Substitutions in a minibinder against oxetanocin A resistance protein

The starting design is a 75-residue helical minibinder modelled against oxetanocin A resistance protein from Rhodobacterales, possibly one domain of it. All structures and binding effects described here are computed, not measured.

Target: MIPSLEEDCSRCAALCCLSLAFDRGEDFAFDKPAGTPCPNLRGHACGIHDRLRPEGFAGCVRYSCGGAGQRVVQEIFAGQSWRDDPALVAPMMEAFRGMRAVQDCLALLSAAAGLPLEHRDRETLDQLTATLMPEALDFDAVRFFPGSDREAEIGSFVKSLRRYVRR

Starting binder: QSARELTEEEREEIIEEIRRMLELLGENAGLADIDPQGFRELAPLAAFVFPELGDEELIEAIVSAPIEAFRRRNQ

Folding the sequences together gives this model.
């Protein structure tokens, strides 16, 4: 089953609220370093979610992890959370960064699937997509995905599809 | 290091390629009358394939494509 590209924060451990750095300004009401949980968290939910914009958090309204958060929590960490085990902060942040890159690639492949692909390109697209499925990714595969040969291979393949618009 | 600036002709050619890509996506996936939300799903692909344009120019090219297609159909 192909993972969703939409965030599902009910199946996540507030990984964006942990991982994002805030720079005080129009988008965030205060500074926050990456890896420090947002003061507005209540459990794994934002305590001001219904008033983010008037509270000065327009950046949180616009942000989407592309579905990376629930994939990390459910697929890599078996539903565990850094809130219950502080030793998980570093590995969960590392996996979140990696899974963001995985989901970016999945989004590109999903959009490219709408092109009138020749049979060979359709096969390549399907093969690359399969490498990003839950059964193909463990913790090491995810955390090392940014800058990997696989990420580069997916990028090169998608860029090569520009030739379809030049014909 | 600064990127080379595009000529007006180069810019227009890239914009036309983006429109062509969006038309192919619309025709093949049945998205010929994609509303702005549908194009937002396609914007990451366009940004990735056509890095020559800045975000503002890319957004404008994407948004204008469905408007032009719509006007042609209704005239």
């Amino acid at each position: 089953m192909i993972p969703s590209l939409e965030e599902d924060c009910s199946r996540c451990a507030a990984l964006c609220c942990l991982s994002l750095a805030f720079d005080r300004g129009e988008d965030f009401a205060f500074d926050k370093p990456a890896g420090t949980p947002c003061p507005n968290l209540r459990g794994h939910a934002c305590g001001i979610h219904d008033r983010l914009r008037p509270e000065g958090f327009a950046g949180c309204v616009r942000y989407s992890c592309g579905g990376a958060g629930q994939r990390v929590v459910q697929e890599i960490f078996a539903g565990q959370s850094w809130r219950d085990d502080p030793a998980l902060v570093a590995p969960m942040m590392e996996a979140f960064r990696g899974m963001r890159a995985v989901q970016d690639c999945l989004a590109l492949l999903s959009a490219a699937a709408g092109l009138p692909l020749e049979h060979r390109d359709r096969e390549t697209l399907d093969q690359l997509t399969a490498t990003l499925m839950p059964e193909a990714l463990d913790f090491d595969a995810v955390r090392f995905f940014p800058g990997s040969d696989r990420e580069a291979e997916i990028g090169s393949f998608v860029k090569s599809l520009r030739r379809y618009v030049r014909r | 290091q600064s990127a080379r600036e595009l000529t007006e002709e180069e810019r227009e050619e890239i914009i036309e390629e983006i429109r062509r890509m969006l038309e192919l996506l619309g025709e093949n996936a049945g998205l010929a009358d994609i509303d702005p939300q549908g194009f937002r799903e396609l914007a990451p692909l366009a940004a990735f394939v056509f890095p020559e344009l800045g975000d503002e120019e890319l957004i404008e090219a994407i948004v204008s494509a469905p408007i032009e297609a719509f006007r042609r159909r209704n005239q």

The binder's first helix lies across target residues G114–P116, Y164 and V165. Its second sets L45 against target A111 and A112, and F48 against target L108, G155, V158 and K159. Binder E17, V49, F50 and E52 surround target R162. Each mutant alters the parent, the best binder so far.

1. L24Q+N28V. Binder L24 rests against target P116 and Y164, while N28 hydrogen-bonds to the backbone of target G114 and L115. Predicted affinity falls far below the parent's. No reliable pose emerges. Valine cannot make side-chain hydrogen bonds and glutamine puts a polar group into a nonpolar contact; either could be responsible.

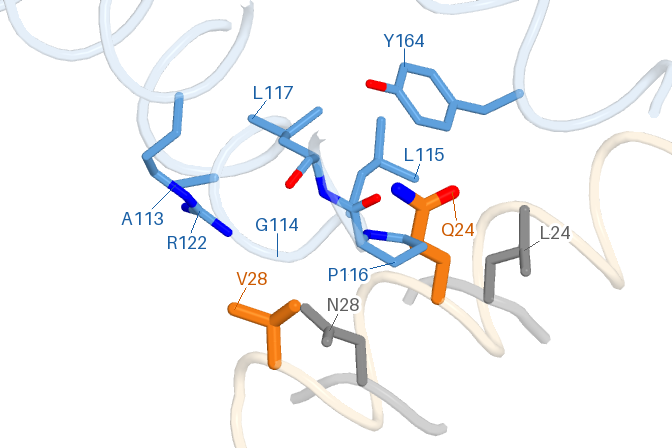
L24Q+N28V overlaid on the parent's pose near target G114, L115, P116 and Y164, with old side chains gray, new ones orange and target residues blue. Here and below, any dashes link polar atoms that lie close in one sampled model; the description keeps to bonds found in a majority of the models.

2. N28V+L45V. Binder N28 bonds to the target backbone, and L45 covers target A111 and A112. The pair leaves a much weaker predicted binder. Placement is again uncertain. The recurrence of N28V casts suspicion on it, although a shorter residue 45 may also fall short of the small alanines.

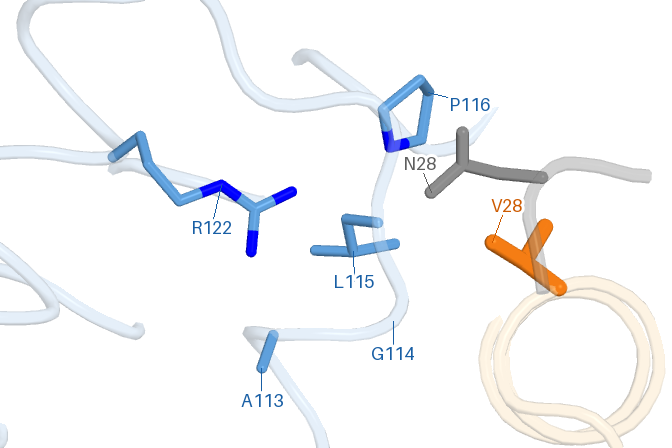
N28V beside target G114, L115 and P116.

3. P44Y+F48L. Binder P44 grazes target L108, and F48 spans target L108, G155, V158 and K159. Under these substitutions, computed affinity drops sharply. The complex cannot be modelled with confidence. Leucine may underfill the space over target G155, which lacks a side chain, or tyrosine may crowd the interface.

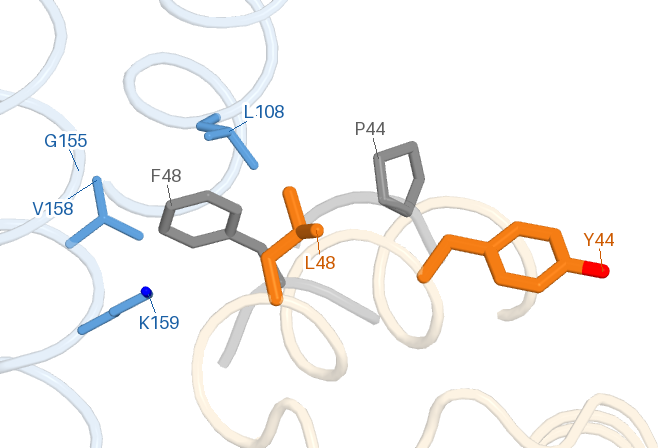
P44Y+F48L overlaid on the parent's pose near target L108, G155, V158 and K159.

4. L24A+F50Y. Binder L24 touches target P116 and Y164; F50 leans on target R162. Predicted affinity is diminished relative to the parent. Binder A24 reaches only target P116, Y50 keeps the arginine contact, and R20 gains a hydrogen bond to the target V165 backbone. Lost nonpolar surface at position 24 is a plausible cause.

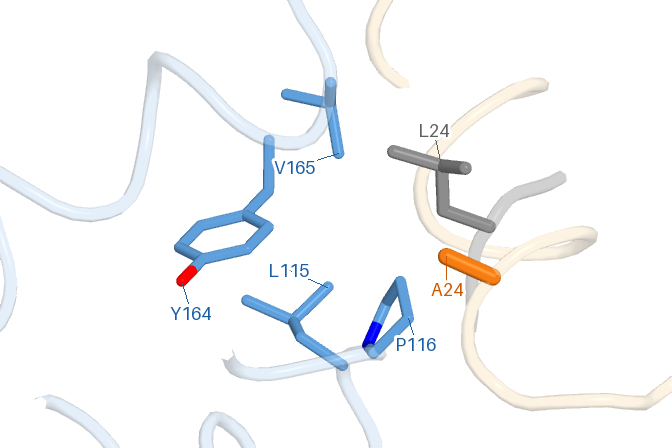
L24A near target L115, P116, Y164 and V165.

5. L25F+F48W. Binder L25 meets target G114 and L115, and F48 occupies the patch around target G155. The mutant is predicted to be a weaker binder. Binder F25 loses target L115, whereas W48 keeps its neighbours and adds a hydrogen bond to the target G155 backbone. One or both larger side chains may fit poorly.

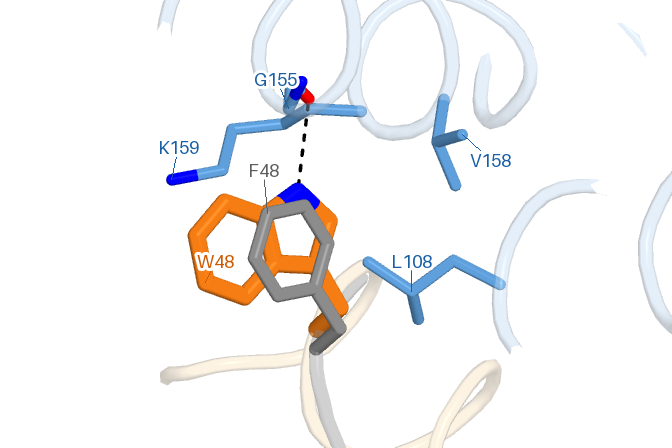
F48W among target L108, G155, V158 and K159.

6. L25I+V49I. Binder L25 contacts target G114 and L115; V49 touches target R162 and hydrogen-bonds to it through its own backbone. Modelled affinity goes up, and this mutant becomes the parent. Those contacts persist, binder I49 additionally reaches target V158, and binder R40 forms a salt bridge with target E6. Isoleucine's extra carbon at 49 may improve packing, though neither substitution is tested alone.

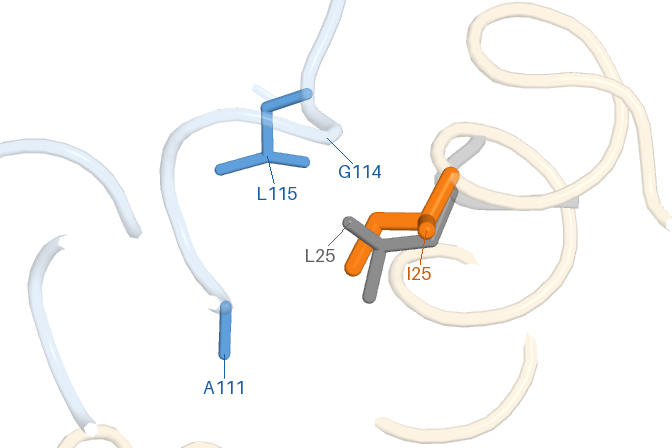
L25I beside target A111, G114 and L115.

7. I25Q+R40E+I49M+F50E. Binder I25 adjoins target G114 and L115, R40 pairs with target E6, I49 touches target V158 and R162, and F50 covers target R162 and V165. Predicted affinity is greatly diminished. No dependable pose results. Hydrophobic contact residues become polar and an attraction becomes a potential repulsion, so several causes are possible.

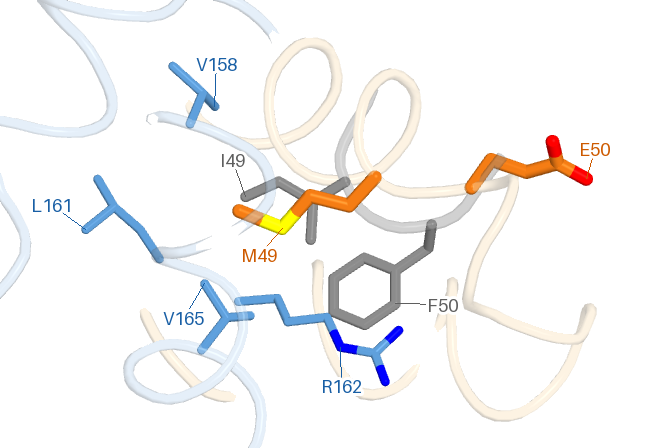
I49M+F50E near target V158, L161, R162 and V165.

8. E41A+P44A. Binder E41 only brushes target L5, A107 and A111, and P44 brushes target L108. The pair leaves a stronger predicted binder and is carried forward. Binder A41 settles against target A107, A44 stays marginal, and A29 meets target G114, while the binder R40 salt bridge disappears. Alanine may suit this nonpolar surface better than glutamate, and replacing proline may steady the helix.

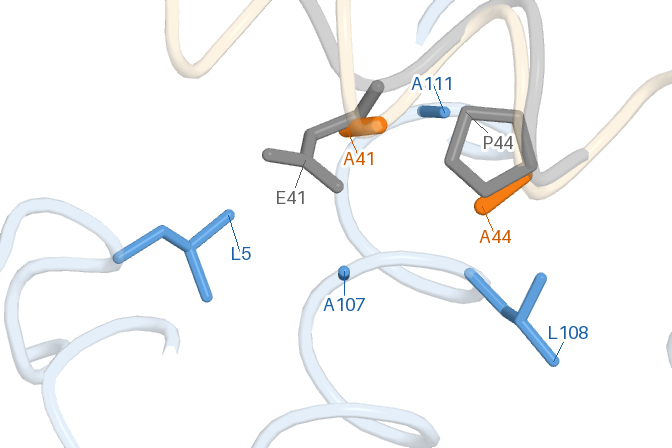
E41A+P44A near target L5, A107, L108 and A111.

9. N28G+F48Y. Binder N28 bonds to the backbone of target G114 and L115, and F48 lies between target L108 and K159. Under this pair, expected affinity goes down steeply. Binder G28 makes no stable contact and A29 leaves target G114, while Y48 retains the phenylalanine's neighbours. The missing hydrogen bonds are the visible explanation, but the added hydroxyl could also be costly.

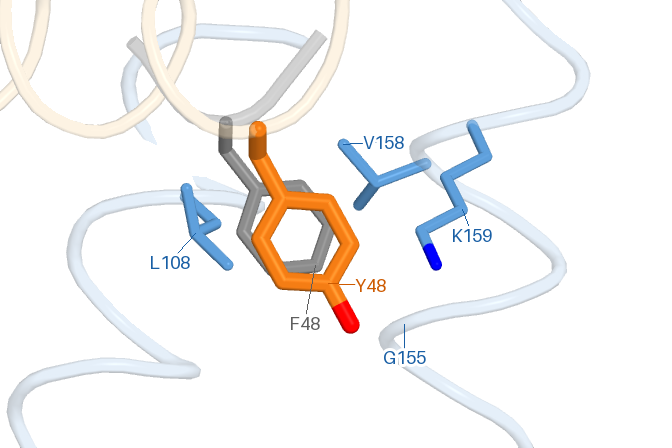
F48Y among target L108, G155, V158 and K159.

10. I14T+R20Q. Binder I14 grazes target R162, and R20 lies against target V165. Predicted affinity is roughly retained, and the parent stands. Binder T14 loses contact, Q20 skims target V165 and R167, and E17 loses its salt bridge to target R166. These peripheral interactions appear to contribute little.

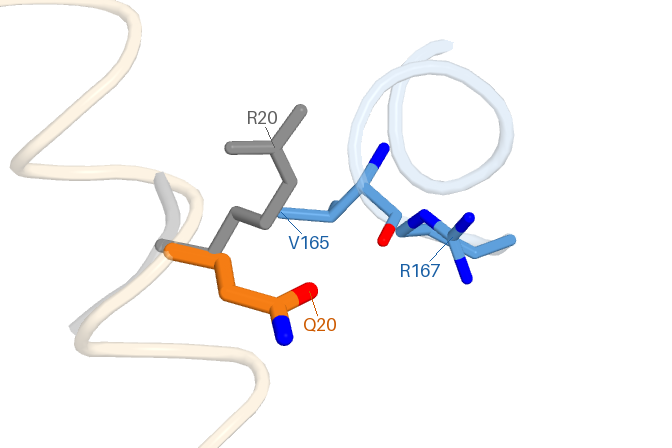
Target V165 and R167 beside R20Q.

11. Q37M+F48M. Binder Q37 touches target L5 and E6; F48 covers the target G155 patch. The result is a weaker binder in the prediction. Binder M37 makes only glancing contacts, M48 keeps the ring's partners, and L45 loses a contact it has acquired with target L108. Flexible methionine may fill the patch less well than a flat ring.

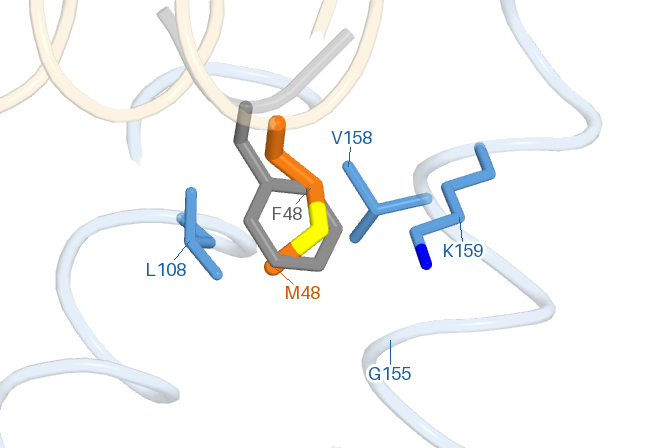
F48M with target L108, G155, V158 and K159.

12. E17K+Q37N+L42V+F48D. Binder E17 pairs with target R162 and R166 and touches target V165. Binder Q37 meets target L5 and E6, L42 grazes target A111, and F48 covers target G155. Computed affinity goes down. Binder K17 brings positive charge near target R162, N37 scarcely reaches target E6, and V42 remains marginal. Binder D48 forms a salt bridge with target K159 but leaves target G155. Repulsion and lost packing probably outweigh the new ion pair.

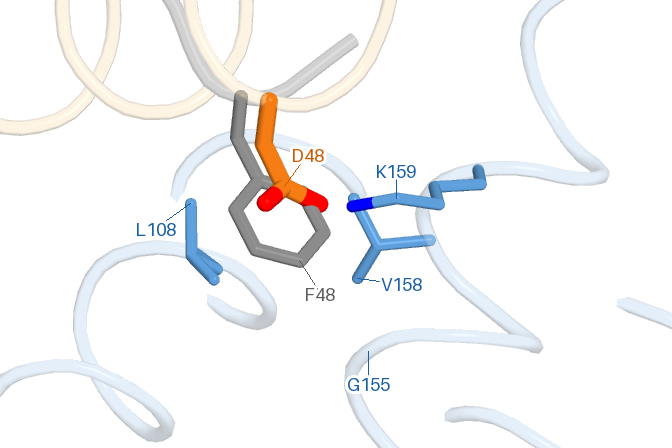
F48D near target L108, G155, V158 and K159.

13. N28K+Q37N. Binder N28 bonds to the target G114–L115 backbone, and Q37 touches target L5 and E6. Predicted affinity is lower than the parent's. Binder N37 gains a hydrogen bond to target E6, but K28 gives up the backbone bonds and approaches the like-charged target R122. That exchange at 28 is the likelier liability.

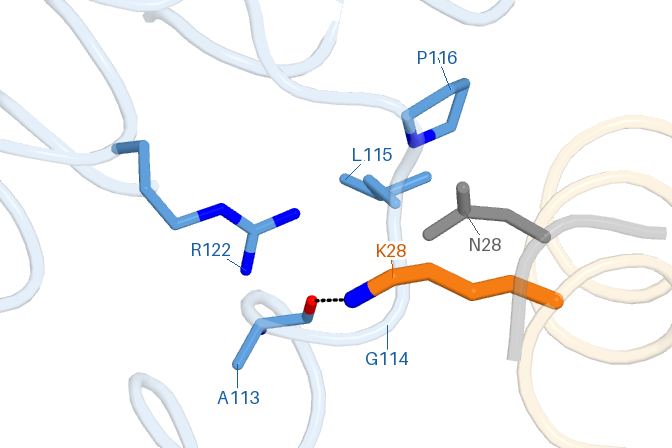
N28K near target G114, L115, P116 and R122.

14. F48V+F50Q. Binder F48 spans the target G155 patch, and F50 covers target R162 and V165. The pair leaves a far weaker predicted binder. Binder V48 no longer reaches target G155, and Q50 hydrogen-bonds to target R162 but loses target V165. Binder L45 and E17 also shed contacts. New polar bonding apparently cannot replace the aromatic surface.

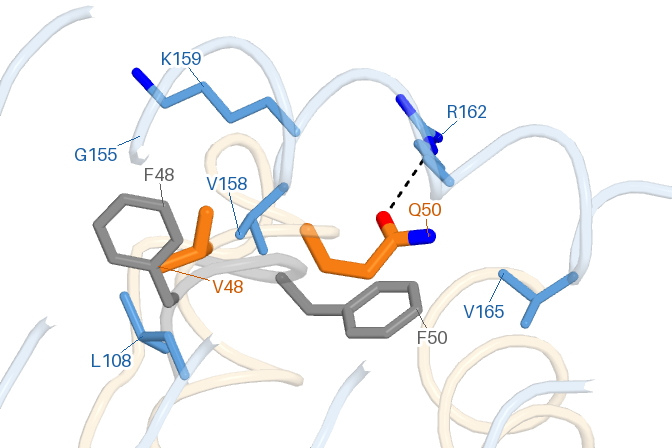
F48V+F50Q near target L108, G155, V158, K159, R162 and V165.

15. I25Q+I49V+F50Y+E52N. Binder I25 touches target G114 and L115; I49, F50 and E52 surround target R162, the last through a salt bridge. Under this set, modelled affinity falls sharply. The pose is unresolved. Binder V49 and Y50 have appeared in well-defined complexes, so I25Q or the lost charge at 52 seems more suspect.

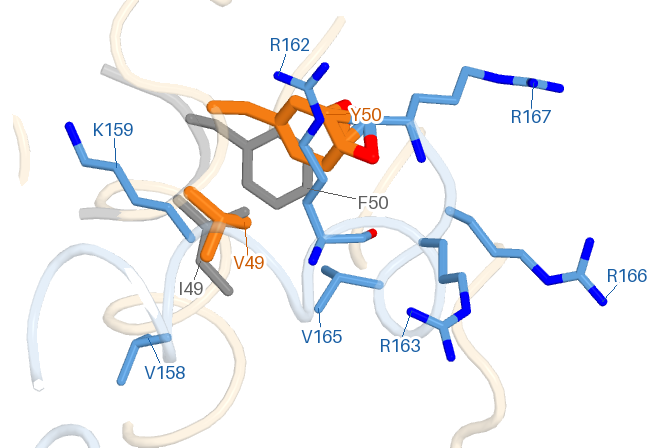
I49V+F50Y near target V158, R162 and V165.

16. A32V+A41E. Binder A32 has no lasting target contact, and A41 sits against target A107. Predicted affinity is reduced from the parent's. Binder V32 stays off the interface, E41 touches target L5 instead of A107, and A29 loses target G114. This partial reversal of mutant 8 supports alanine at 41, although A32V could affect the binder's fold.

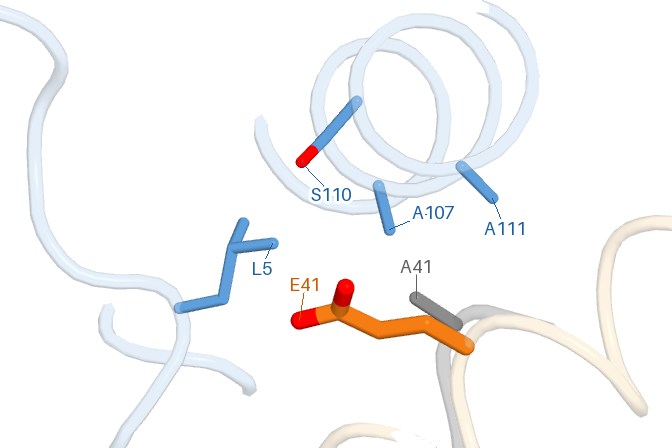
A41E near target L5, A107, S110 and A111.

17. R4A+D33N+A43V+I62L. None of these binder residues contacts the target consistently. The set leaves a stronger predicted binder and is kept. The replacements also stay off the interface, while binder E17 loses target R166 and L24 loses a contact with target V165. The contacts do not explain the gain.

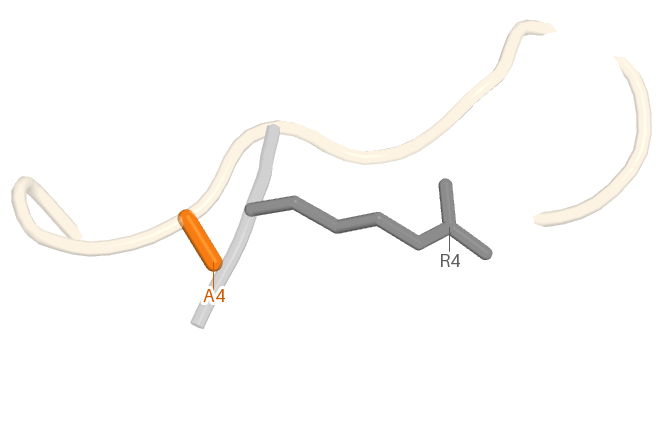
R4A, with no target residue close enough to be drawn.

Mutant 17 is the best design, with a confidently modelled interface and much higher predicted affinity than the start. It carries R4A+L25I+D33N+E41A+A43V+P44A+V49I+I62L.

Final binder: QSAAELTEEEREEIIEEIRRMLELIGENAGLANIDPQGFRALVALAAFIFPELGDEELIEALVSAPIEAFRRRNQ

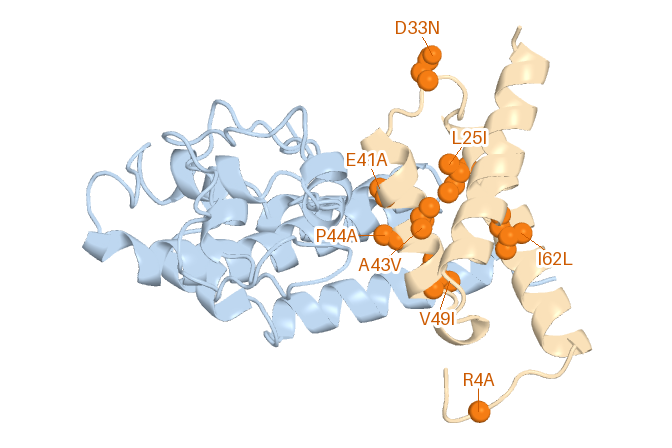
The final complex, with the target pale blue, the binder pale orange and side chains differing from the start as orange spheres.

Because substitutions come in groups, individual preferences remain inferences. The predictions favor a largely hydrophobic binder face with a few well-placed polar groups. Along target G114–P116, they favor aliphatic side chains at binder 24 and 25, and asparagine at 28 to bond with the backbone. Over target A107–A112, they favor alanine at binder 41 and 44 and leucine at 45. The target G155 patch appears best filled by phenylalanine at binder 48; every mutant replacing it has lower predicted affinity. Around target V158, R162 and V165, they favor isoleucine at binder 49, phenylalanine at 50 and acidic residues at 17 and 52.

Binder positions 14 and 20 appear tolerant. The predictions disfavor positive charge near target R122 or R162, glutamine at binder 24 or 25, and trading hydrophobic packing for an extra hydrogen bond or salt bridge.